The target is the bacterial serine/threonine-protein kinase Pkn1.

Target sequence: MIRNTRSVLTDLIDVRGAEFTAGTNNFYPEEGPPRATHVDDFQLEQHPVTKAQFAAFVEETGYVTTAEQQPDPAEYPGVDPALLVAGSLVFTPTVGPVDLRDWSQWWRFQPGANWRDTRDEDHPVVHVSFKDAQAYAEWAGRRLPTEDELEYAMRAGRTATVYAWGDEYAPNQQLQANTYQGHFPYDNKGAKGATGIWHGTSPVGDFGTNPWGFADLIGNTWEWTTTLYGTGPQREQFQAAATCCAPEAEWQAARRQATSVGERYPRRVVKGGSHLCAPEYCHRYRPQARQGQTEDSSTSHIGFRCAV

Starting minibinder sequence: MLIEEIQLKDFEKEYLKVVKELIKKYGLKVLFIDKNATPDIGPVAEARKDGYFYHILVYDGKLELYRSLIK

All structures and binding effects described here come from computation rather than measurement.

## Mutant 1: H55Y

Is H55Y an upgrade over the starting design? No, it is a predicted downgrade. On binder strand 4, H55 rests against target P279 and E280 and hydrogen-bonds to the P279 backbone. Tyrosine keeps the packing but loses that bond, while binder F32 slips off target F27 and H283. The longer side chain probably fits less well, despite new hydrogen bonds elsewhere.

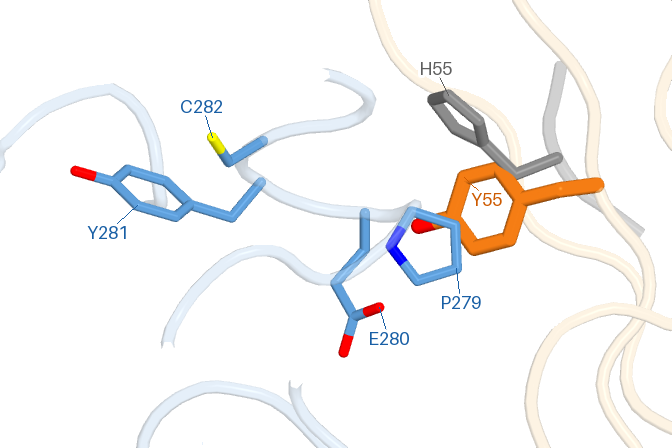
H55Y beside target P279, E280 and Y281, with the old side chain gray, the new one orange and target residues blue. These views use one predicted model apiece and draw its polar contacts as dashes; the discussion ignores those that don't recur across predictions.

## Mutant 2: L31N and F32I

Are L31N and F32I worth making together? Probably not; binding is predicted to fall sharply. On strand 2, binder L31 and F32 both touch target F27, and F32 also reaches target V162, Y163 and H283. The mutant cannot be placed reliably, so its contacts are unknown. A polar amide and a smaller, branched side chain may cover this largely hydrophobic patch poorly.

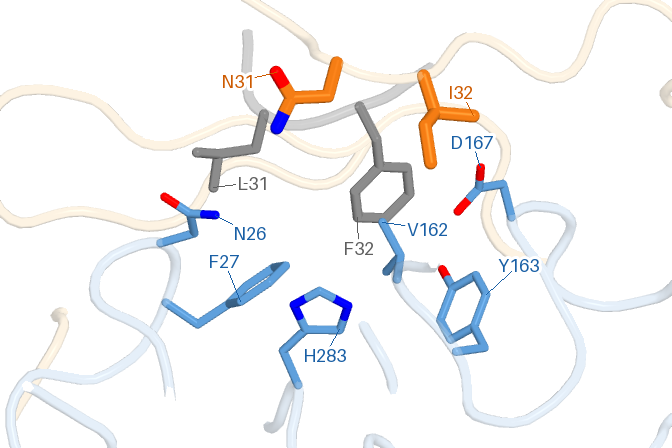
L31N and F32I near target F27, V162, Y163 and H283.

## Mutant 3: L57F

What is the net effect of L57F on binding? A net loss is predicted. On strand 4, binder L57 lies against target P279 and E280. Phenylalanine keeps E280 but trades P279 for target H183, suggesting that the ring is too bulky to settle where leucine sits.

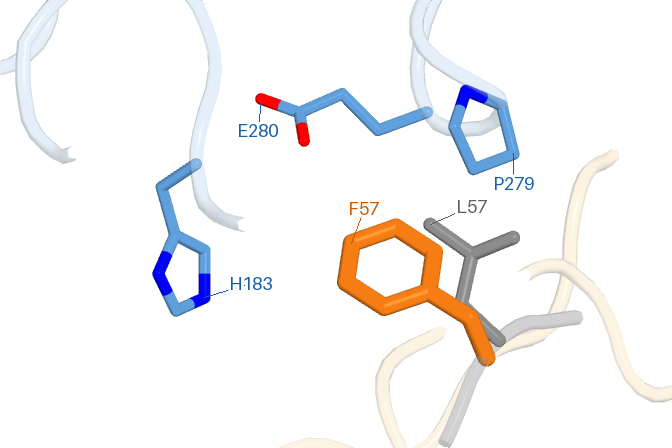
L57F with target H183, P279 and E280.

## Mutant 4: F32L and L69W

Do F32L and L69W improve on the current lead, still the starting design? No, they are modelled as a sideways move. Binder L32 keeps target V162 and Y163 and adds D167, but gives up F27 and H283. On strand 5, binder L69 only grazes target R101, whereas tryptophan lies against D99, L100 and R101. A loss at one site may offset a gain at the other, and neither mutation is kept.

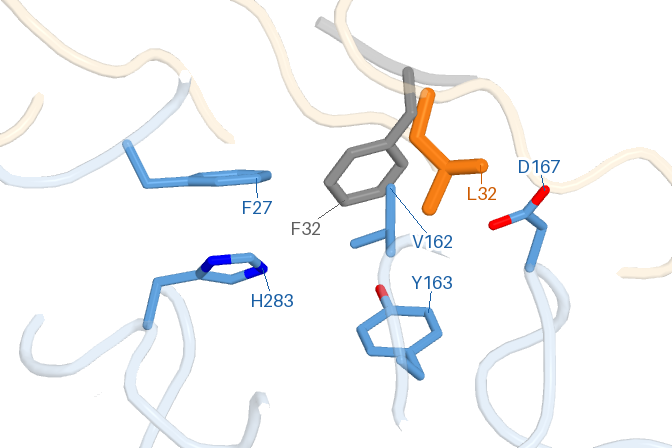
F32L among target F27, V162, Y163, D167 and H283.

## Mutant 5: S68R

Would S68R be worthwhile? Probably not, as weaker binding is expected. Binder S68, on strand 5, sits against target Y281. Arginine instead touches and hydrogen-bonds to target Y28, and binder H55 loses its bond to the target P279 backbone. The long side chain may disturb a fit that small serine allows.

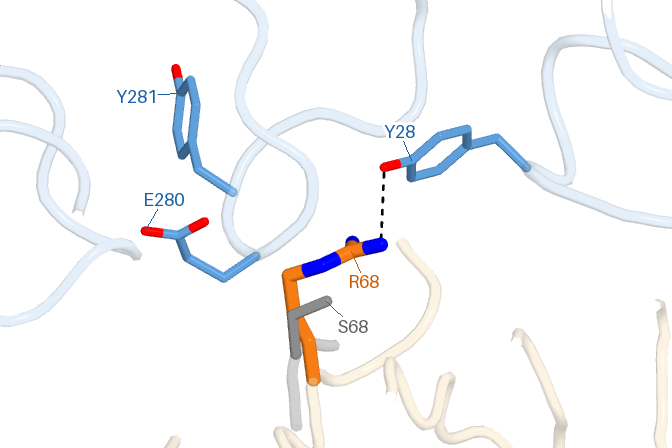
S68R near target Y28, E280 and Y281.

## Mutant 6: L57Y

How does binding change overall with L57Y? The computed result is a net loss. Tyrosine retains leucine's contacts with target P279 and E280 and adds hydrogen bonds to the E280 backbone and side chain. However, binder F32 leaves target F27 and H283. Both rings tried at position 57 fare worse, so extra bulk here may cost more than new bonds repay.

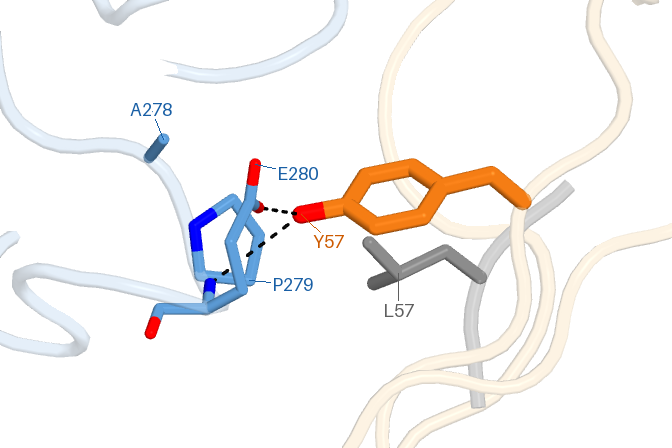
L57Y beside target A278, P279 and E280.

## Mutant 7: Y59N

Is Y59N a step up from the current lead? No, it is predicted to be a step down. On strand 4, binder Y59 leans on target H183 and K189 and hydrogen-bonds to D187 and K189. Asparagine keeps only the K189 bond, and binder E64 loses its bond to target H183. The short amide probably lacks the reach and surface this site favors.

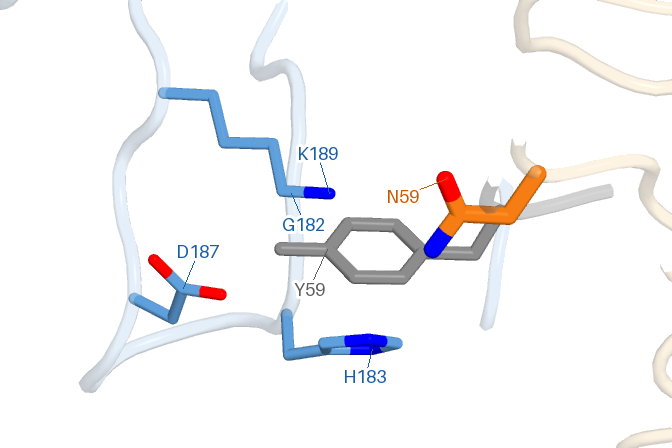
Y59N with target H183, D187 and K189.

## Mutant 8: I41D

Is there a case for I41D? Probably not; predicted binding drops. Binder I41, on strand 3, touches target Q181, while aspartate forms a salt bridge with target K189 instead. Binder F32 also loses target F27, and binder D34 loses its bond to the target Y169 backbone. The salt bridge may not repay the lost packing and the cost of stripping water from a charge.

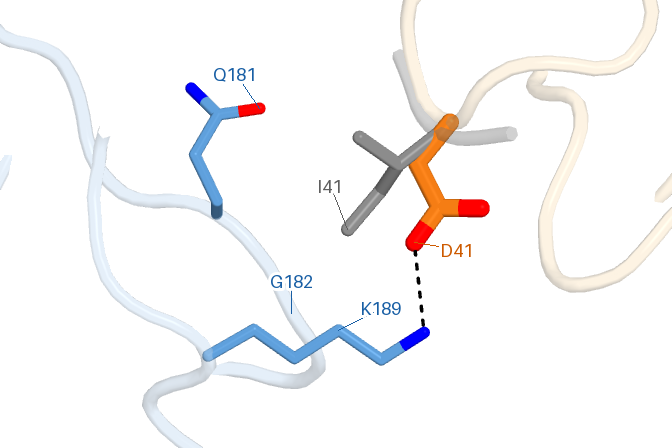
I41D near target Q181, G182 and K189.

## Mutant 9: Y66H

What does Y66H do to binding on balance? It brings a predicted net gain and becomes the current lead. At this strand 5 position, either ring rests against target E280. The difference appears at binder Y59, which stops packing against target K189 and gains hydrogen bonds to target E280 and the G182 backbone. The smaller histidine may help indirectly by letting Y59 reposition.

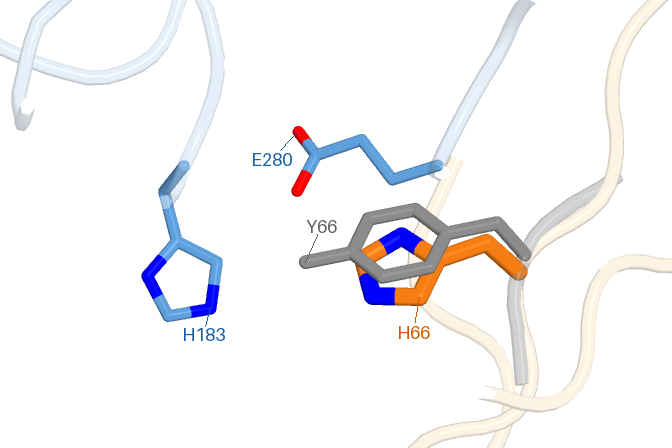
Y66H beside target H183 and E280.

## Mutant 10: H55D and Y59R

Are H55D and Y59R an upgrade on the current lead? No, the pair is a computed downgrade. At binder position 55, aspartate bonds to target H283, giving up histidine's contacts with target P279, E280 and Y281. Binder R59 keeps the bond to the target G182 backbone and forms a salt bridge with E280, but binder E64 loses its bond to target H183. Either mutation could be responsible.

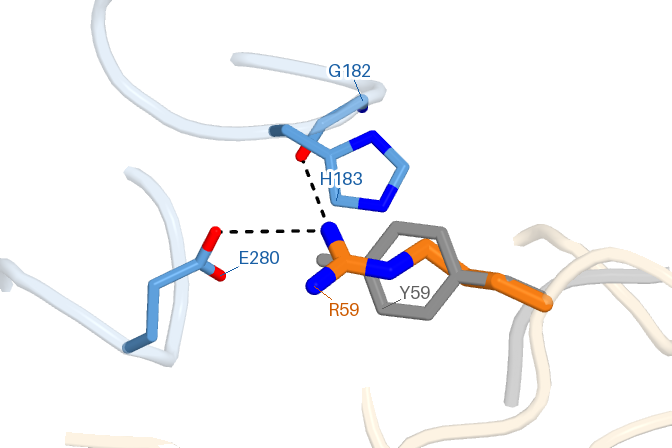
Y59R with target G182, H183 and E280.

## Mutant 11: E46M

Is E46M worth making? Probably, yes. A gain in binding is predicted, and it joins Y66H in the current lead. On strand 3, binder E46 touches target H283, while methionine reaches both H283 and F27. A flexible, nonpolar side chain plausibly suits these rings better than a carboxylate. The gain comes even though binder R48 loses its bond to the target N26 backbone.

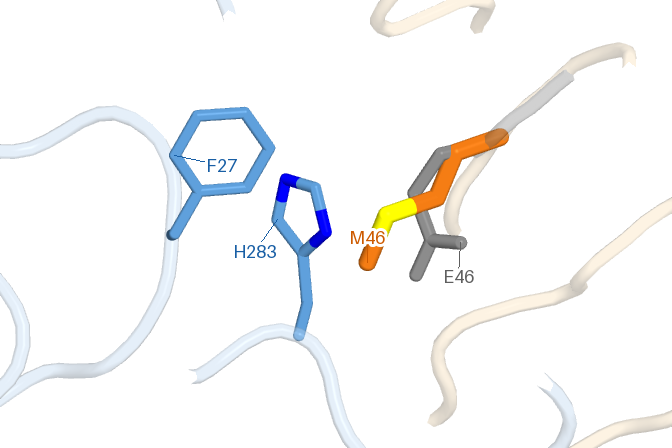
E46M next to target F27 and H283.

## Mutant 12: F53Y and H55N

What is the net effect of adding F53Y and H55N? A large loss in binding is predicted. On strand 4, binder Y53 keeps phenylalanine's packing against target F27 and Y28 and adds hydrogen bonds to their backbones. Binder N55 bonds to target H283 and the E280 backbone, but loses histidine's P279 bond and its packing against E280 and Y281. Binder L31 also leaves target F27. The new polar contacts may be poor substitutes for close packing, though the two mutations' effects cannot be separated.

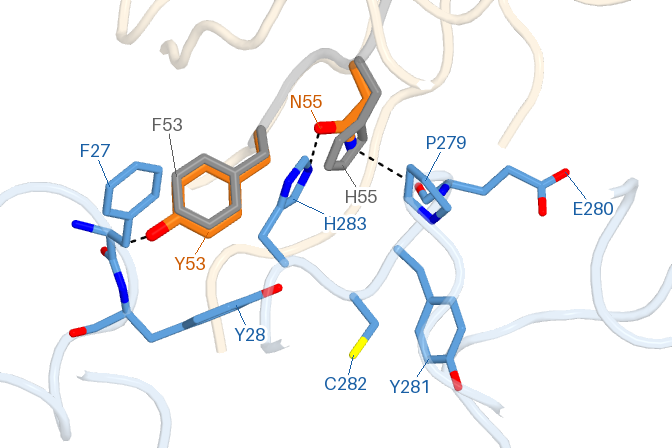
F53Y and H55N among target F27, Y28, P279, E280, Y281 and H283.

## Mutant 13: M46Q and H66Y

Do M46Q and H66Y make a better binder than the current lead? No, the expected result is a downgrade. Binder Q46 still touches target F27 and H283, and binder Y66 still touches target E280. Apart from a lost bond between binder S68 and the target Y281 backbone, the contacts explain little. H66Y reverses an earlier gain, so the more polar glutamine cannot be singled out.

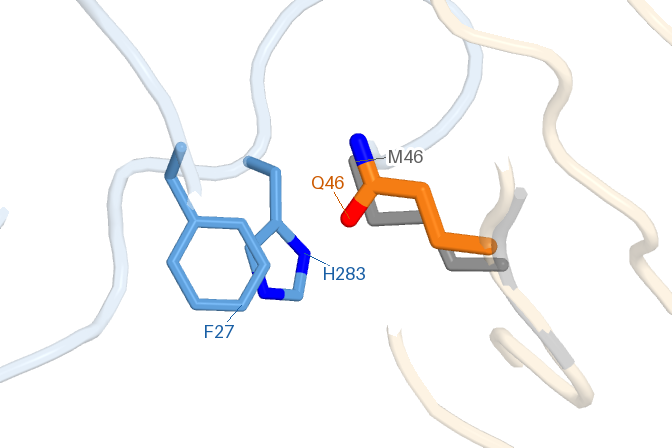
M46Q beside target F27 and H283.

## Mutant 14: L57A and G61N

Would L57A with G61N be worthwhile? Probably, yes; predicted binding improves, and both are kept. Binder A57 retains target P279 but releases E280, while binder loop position 61 makes no lasting target contact before or after. Binder I41 gains target G182 and K189, and binder P43 gains target Y285, although binder H55, Y59 and S68 lose bonds to the target backbone. Alanine may let the sheet settle closer, consistent with the poor showing of rings at 57, but G61N could also contribute.

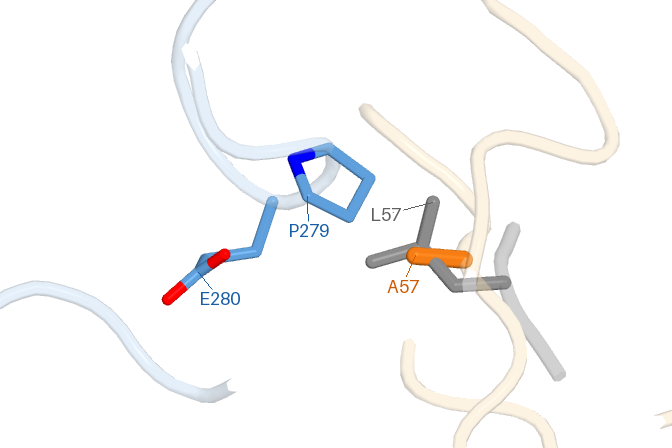
L57A with target P279 and E280.

## What the predictions favor

The best design carries E46M, L57A, G61N and Y66H. It is predicted to bind far better than the start, with a confidently modelled interface.

Final sequence: MLIEEIQLKDFEKEYLKVVKELIKKYGLKVLFIDKNATPDIGPVAMARKDGYFYHIAVYDNKLELHRSLIK

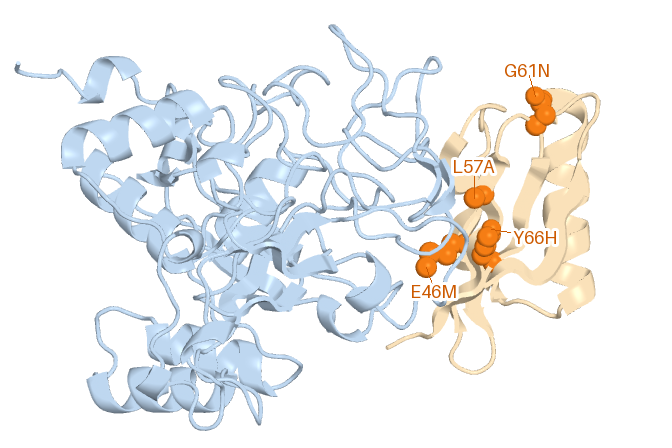
The final complex, with the target pale blue, the binder pale orange and side chains that differ from the start as orange spheres.

The predictions favor nonpolar cover for target F27 and its neighbors, supplied by binder L31, F32, M46 and F53. Along target P279 to Y281, they favor histidine at binder positions 55 and 66 and a compact side chain at 57. Every mutant that replaces H55 fares worse, yet its backbone hydrogen bond is absent from the best design, so its shape may be what matters.

Binder I41 and P43 add nonpolar packing, binder Y59 and E64 hold the region around target H183, and binder D34 and N36 make polar contacts with the target loop at E168 and Y169.

The predictions argue against aromatic bulk at binder position 57, aspartate at 41, asparagine at 59 and arginine at 68. A new hydrogen bond or salt bridge does not by itself signal improvement here, since several mutants gain one while losing packing and are predicted to bind more weakly.